# A nanobody against a helical face of the DNA polymerase III delta subunit

A patch of leucine, valine and alanine bordered by charged side chains poses two chemical problems: a binder must cover the nonpolar surface, and it must leave the nearby charges either paired or in water. Here that patch lies on the helices of a Lachnospiraceae protein containing the DNA polymerase III delta subunit C-terminal domain. All structures and outcomes below are computational predictions, untested by experiment.

Target sequence: MNRISSYKLEISDYLDIMVVWFRDVLLYKATRDVDVVVFKEELDSIREQARKSSYEGIQLIITSFDRAKERLKANVNFELVMELLFLTIQEN

Starting nanobody: QVQLVESGGGSVQAGGSLRLSCAASGSISNILGMGWYRQAPGKQRELVAAIYVFGVLKYADFVKGRFTISRDNAKNTVYLQMNSLKPEDTAVYYCKAIPINEGNGNYLDDYWGQGTQVTVSS

Numbering is sequential along each chain and follows no antibody scheme. At the start, binder Leu32 in CDR1 rests on target Leu26 and Ala30. In CDR2, Tyr52, Phe54 and Val56 gather around target Leu27, while Lys58 pairs with target Asp33 and Asp35. From CDR3, Ile100 meets target Gln59 and Leu108 meets target Ala30.

## The CDR3 edge and the hydrophobic centre

The first mutant changes binder Asn106 to Phe, which is predicted to be harmful. The asparagine only grazes target Lys29, yet with phenylalanine the nanobody has no reliable placement. So faint a contact does not explain the loss, and the starting design remains the running best.

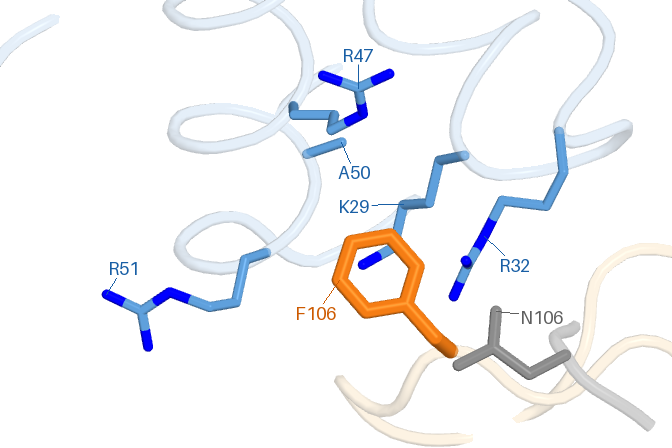
Binder Asn106 to Phe near target Lys29, Arg32 and Arg51, with the old side chain gray, the new one orange and target residues blue. Throughout, dashed lines are the polar contacts of just the one model drawn; the text counts only contacts that most of the models share.

Changing binder Phe54 to Trp together with Asn106 to Asp is predicted to be helpful, and this mutant becomes the running best. Tryptophan keeps the contacts with target Arg23, Leu26 and Leu27 and extends to Ile62, while Asp106 finds no lasting partner. The larger ring plausibly buries more nonpolar surface, although this mutant alone cannot separate the two changes.

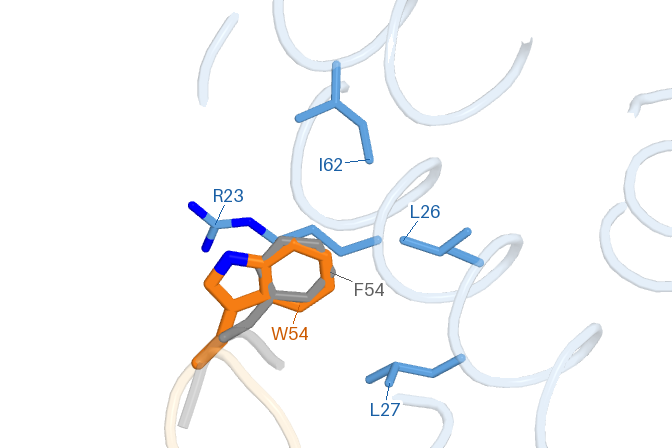
Binder Phe54 to Trp among target Arg23, Leu26, Leu27 and Ile62.

Binder Leu32 to Tyr, combined with Val56 to Asp, is predicted to be very harmful. Leu32 lies against target Leu26, and Val56 against target Leu27 and Val36, whereas the mutant has no well-defined binding mode. Either a crowded ring or a carboxylate pressed against hydrocarbon could be responsible.

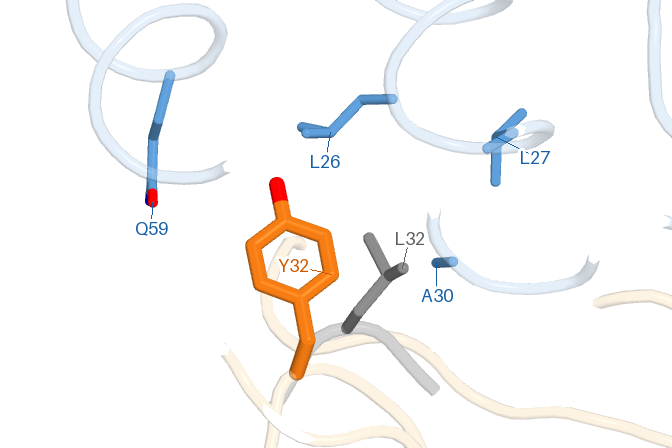
Binder Leu32 to Tyr beside target Leu26, Leu27, Ala30 and Gln59.

The next mutant pairs binder Tyr52 to Phe with Ile100 to Tyr and is predicted to be strongly harmful. Tyr52 touches target Leu27 and Thr31, while Ile100 touches target Gln59. With a hydroxyl removed at one site and a ring added at the other, docking becomes uncertain, and neither change can be singled out.

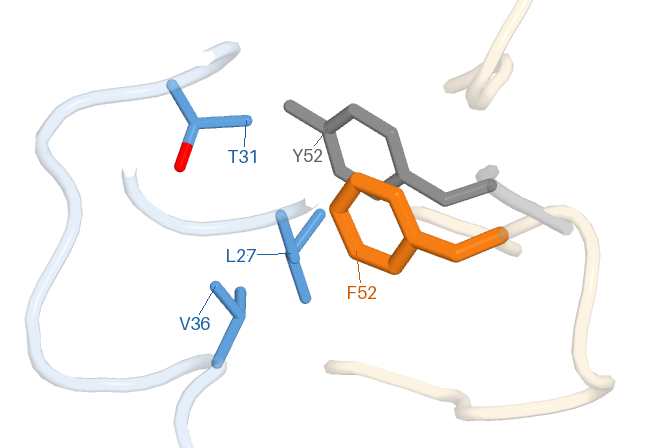
Binder Tyr52 to Phe with target Leu27, Thr31 and Val36.

On its own, binder Tyr52 to Leu is predicted to be very harmful. Packing against target Leu27 and Thr31 gives way to an unresolved arrangement. Leucine is hydrophobic too, so the position probably depends on the reach, flat shape or hydroxyl of tyrosine.

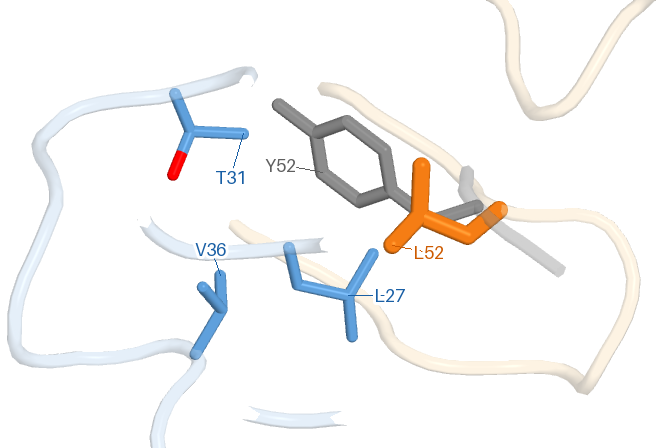
Binder Tyr52 to Leu, overlaid on the earlier pose, near target Leu27, Thr31 and Val36.

A change of binder Trp54 to Tyr is predicted to be harmful. Tyrosine retains target Arg23, Leu26 and Ile62 but gives up Leu27. New contacts from binder Leu32 to target Tyr55 and from binder Lys58 to target Val36 do not compensate, suggesting that the broader indole covers this patch better.

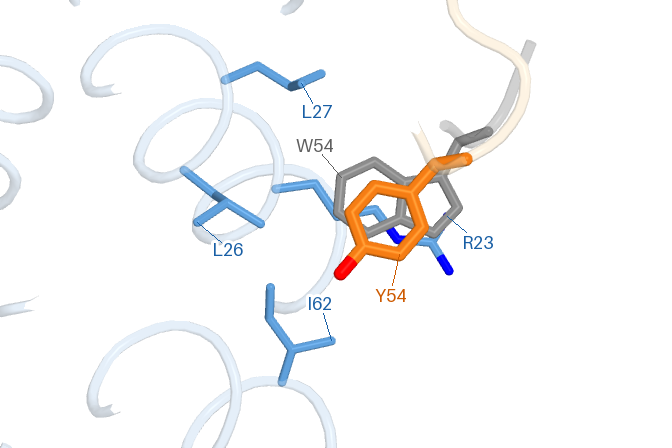
Binder Trp54 to Tyr among target Arg23, Leu26, Leu27 and Ile62.

## The acidic rim and adjoining surface

Together, binder Val56 to Ile and Lys58 to Leu are predicted to be severely harmful. In the running best, Val56 touches target Leu27 and Val36, and Lys58 forms salt bridges with target Asp33 and Asp35. The mutant cannot be placed with confidence, which could reflect the missing charge, the added bulk at position 56, or both.

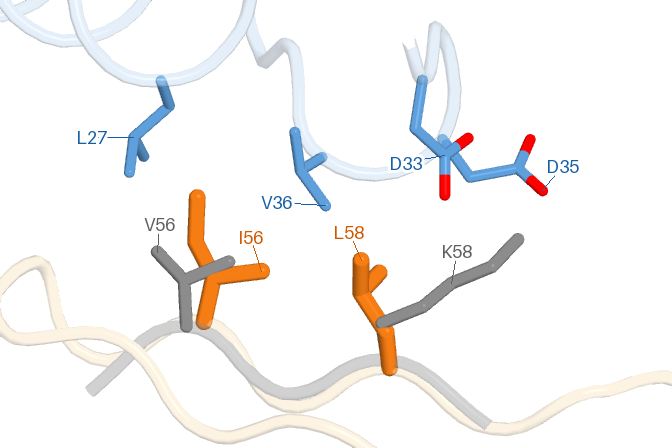
Binder Val56 to Ile and Lys58 to Leu, overlaid on the earlier pose, with target Leu27, Asp33, Asp35 and Val36.

Binder Lys58 to Ser, made alone, is predicted to be very harmful. Short, neutral serine cannot reproduce the salt bridges to target Asp33 and Asp35, and no dependable complex emerges. This isolates the lysine and suggests that its charge pairing helps to orient the nanobody.

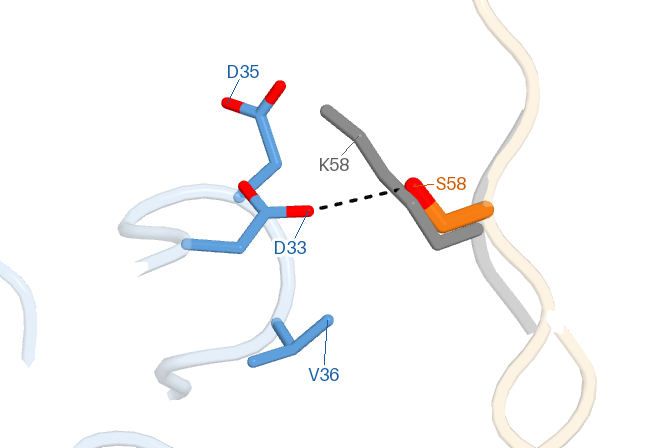
Binder Lys58 to Ser facing target Asp33, Asp35 and Val36.

Combining binder Leu32 to Tyr with Lys58 to Gly is predicted to be strongly harmful. Where leucine meets target Leu26 and lysine pairs with the target aspartates, the mutant has no settled interface. Losing the lysine may be enough, so the effect of Tyr32 remains unclear.

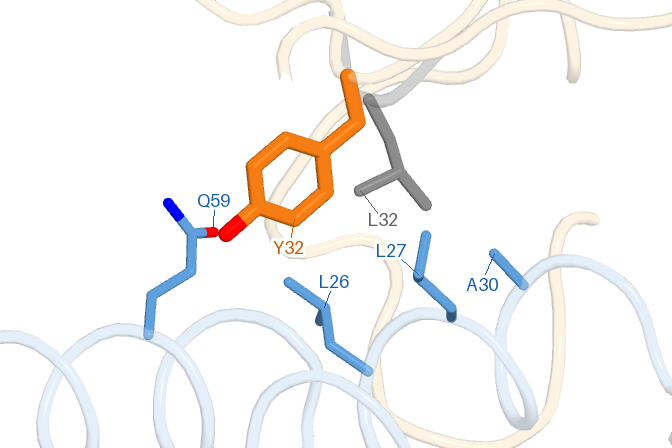
Binder Leu32 to Tyr, overlaid on the earlier pose, beside target Leu26, Leu27, Ala30 and Gln59.

For binder Trp54 to Glu with Ile100 to Thr, the effect is predicted to be very harmful. Tryptophan spans target Arg23, Leu26, Leu27 and Ile62, and isoleucine touches target Gln59, but their replacements leave the docking undefined. Although glutamate could in principle pair with the arginine, both changes remove nonpolar surface, which probably matters more.

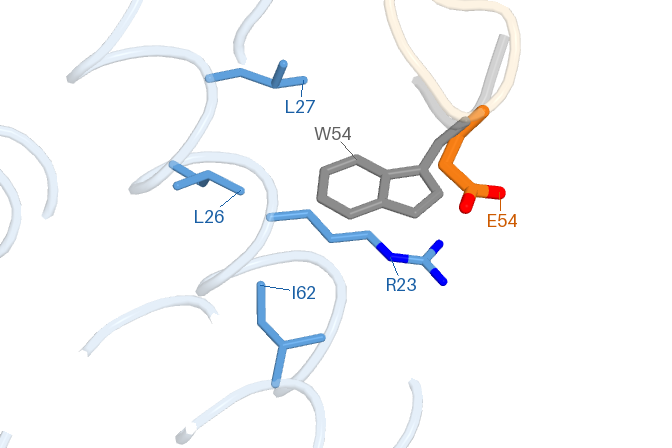
Binder Trp54 to Glu, overlaid on the earlier pose, among target Arg23, Leu26, Leu27 and Ile62.

## The CDR3 loop and neighbouring CDR1

Returning binder Asp106 to Asn is predicted to be helpful. Unlike the unpartnered aspartate, the amide hydrogen bonds to target Lys29, and binder Gly105 gains a backbone-to-backbone hydrogen bond with target Tyr55. This mutant becomes the running best. It differs from the start only by Trp54, so the earlier gain can now be assigned to tryptophan.

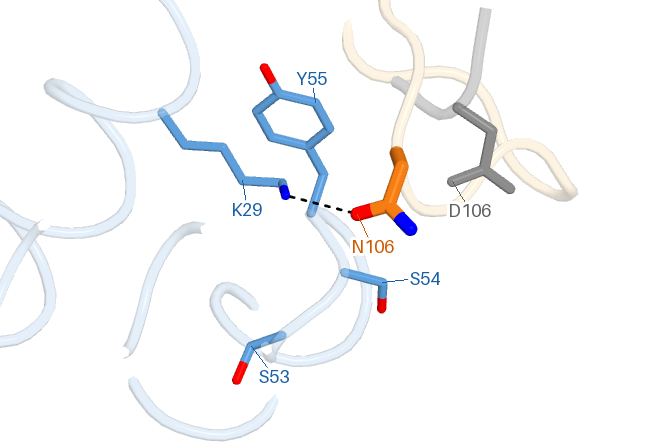
Binder Asp106 to Asn near target Lys29, Ser53, Ser54 and Tyr55.

The single change of binder Leu32 to Gln is predicted to be severely harmful. Leucine now contacts both target Leu26 and Leu27, whereas glutamine yields no trustworthy placement. A polar amide of similar size probably pays for shedding water without finding a partner among these leucines.

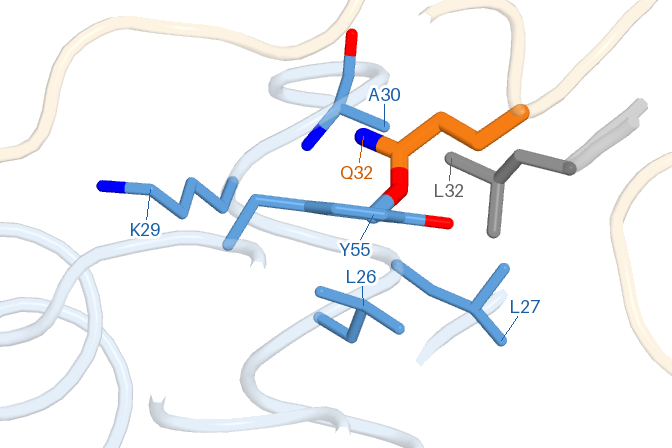
Binder Leu32 to Gln beside target Leu26, Leu27, Ala30 and Tyr55.

A mutant carrying binder Asn30 to Thr and Asn106 to Phe is predicted to be very harmful. Position 30 loses a glancing contact with target Gln59, and position 106 trades its hydrogen bond to target Lys29 for packing against Arg32. Binder Lys58 gains packing with target Asp35, but binder Leu32 leaves target Leu27 and binder Gly105 loses its bond to target Tyr55. Phe106 is suspect, given its earlier result alone, though Thr30 may contribute.

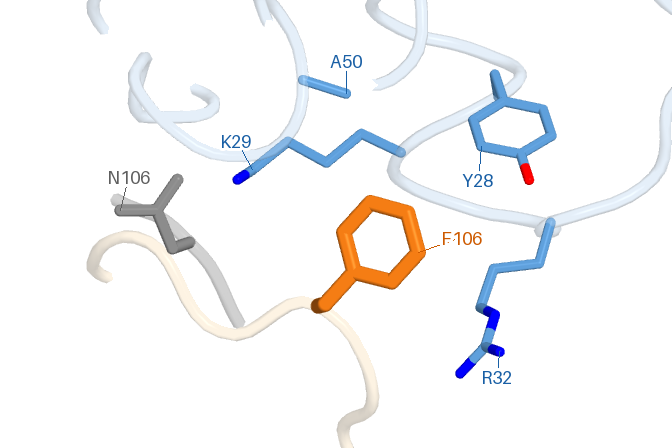
Binder Asn106 to Phe, with the old binder overlaid on the new pose, near target Tyr28, Lys29, Arg32 and Ala50.

Shortening binder Ile100 to Val is predicted to be harmful. The side chain exchanges target Gln59 for Tyr55, and binder Lys58 gains packing with target Asp35, but the backbone bond from binder Gly105 to target Tyr55 disappears. One carbon atom may thus influence how the loop sits.

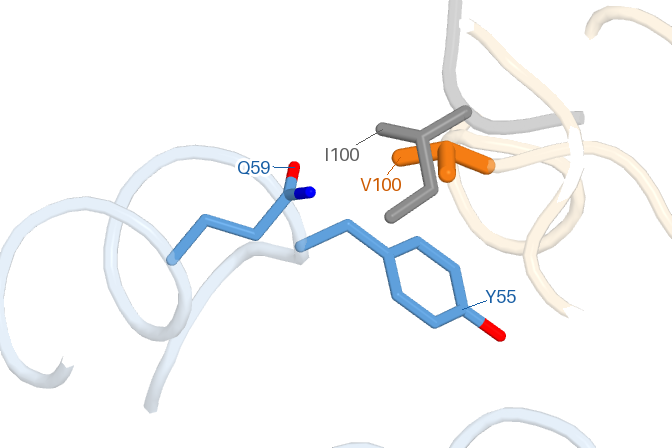
Binder Ile100 to Val with target Tyr55 and Gln59.

Changing binder Asn106 to Arg is predicted to be strongly harmful. Arginine makes no persistent contact, and the hydrogen bonds to target Lys29 and, through binder Gly105, to target Tyr55 are both lost. Since acidic, aromatic and basic replacements all trail asparagine, a small neutral amide seems to suit this loop.

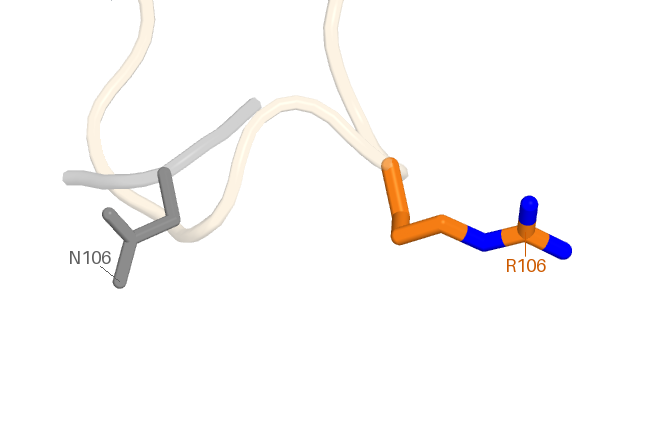
Binder Asn106 to Arg, with the old binder overlaid on the new pose and no target residue close enough to draw.

Pairing binder Leu32 to Trp with Gly103 to Ser is predicted to be very harmful. Leucine sits against target Leu26 and Leu27, and glycine just brushes target Glu56, but the mutant finds no clear position on the target. The indole may be too bulky, or serine may restrict the CDR3 backbone, and the two effects cannot be separated.

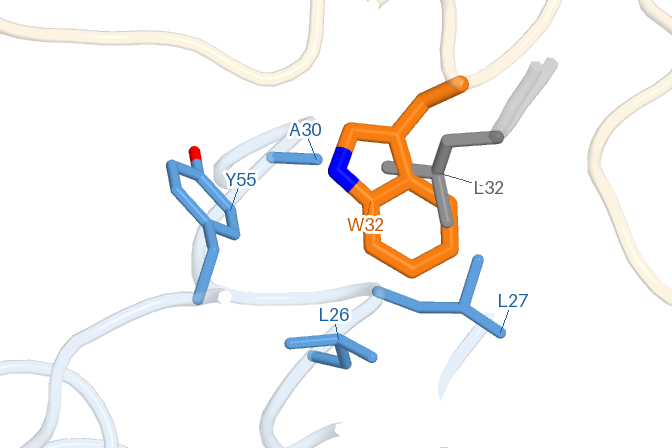
Binder Leu32 to Trp beside target Leu26, Leu27, Ala30 and Tyr55.

Binder Pro99 to Leu is predicted to be very helpful and is carried into the running best. Neither residue touches the target steadily. Binder Gly105 adds a backbone hydrogen bond with target Glu56, while binder Leu32 loses target Leu27 and binder Asn106 loses its bond to target Lys29. The benefit is presumably indirect: removing the proline ring may let CDR3 settle differently against the helix.

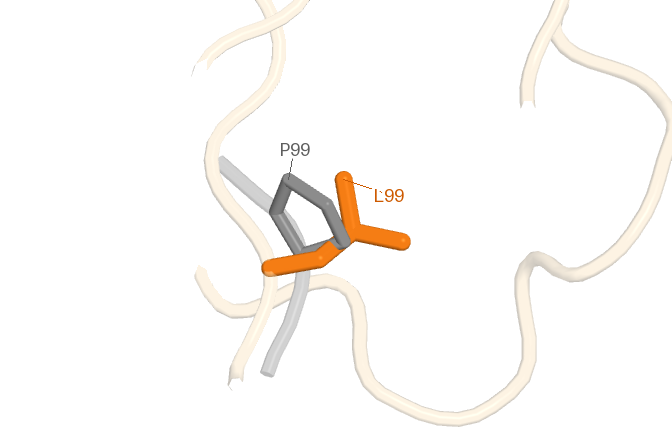
Binder Pro99 to Leu, with no target residue close enough to draw.

## The interface as a whole

The best design overall carries two changes from the start, binder Phe54 to Trp and Pro99 to Leu. It is predicted to be far better than the starting nanobody, and its interface is modelled with confidence.

Final nanobody: QVQLVESGGGSVQAGGSLRLSCAASGSISNILGMGWYRQAPGKQRELVAAIYVWGVLKYADFVKGRFTISRDNAKNTVYLQMNSLKPEDTAVYYCKAILINEGNGNYLDDYWGQGTQVTVSS

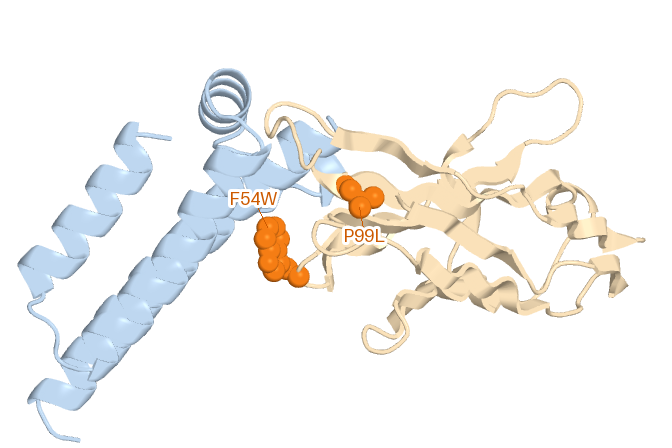
The whole final complex, with the target pale blue, the binder pale orange and the changed side chains, binder Trp54 and Leu99, as orange spheres.

The predictions favor a nonpolar centre built mainly from CDR2. Binder Trp54 spans target Arg23, Leu26, Leu27 and Ile62, and does better than phenylalanine or tyrosine. Beside it, binder Tyr52 and Val56 cover target Leu27 and Val36, and binder Leu32 covers target Leu26. At the rim, the favored residue is the positively charged binder Lys58, paired with target Asp33 and Asp35.

In CDR3, the predictions favor leucine over proline at position 99, isoleucine over valine at 100 and a small neutral amide at 106. In this arrangement, binder Gly105 hydrogen bonds to the backbone of target Tyr55 and Glu56, binder Ile100 meets target Tyr55 and Gln59, and binder Leu108 meets target Ala30 and Tyr55.

The single changes argue against a polar side chain at binder position 32, an aliphatic one at 52, loss of the charge at 58, and bulky or charged residues at 106. Large rings at 32 and acids at 54 or 56 also look unfavorable in the predictions, although they appear only alongside other changes.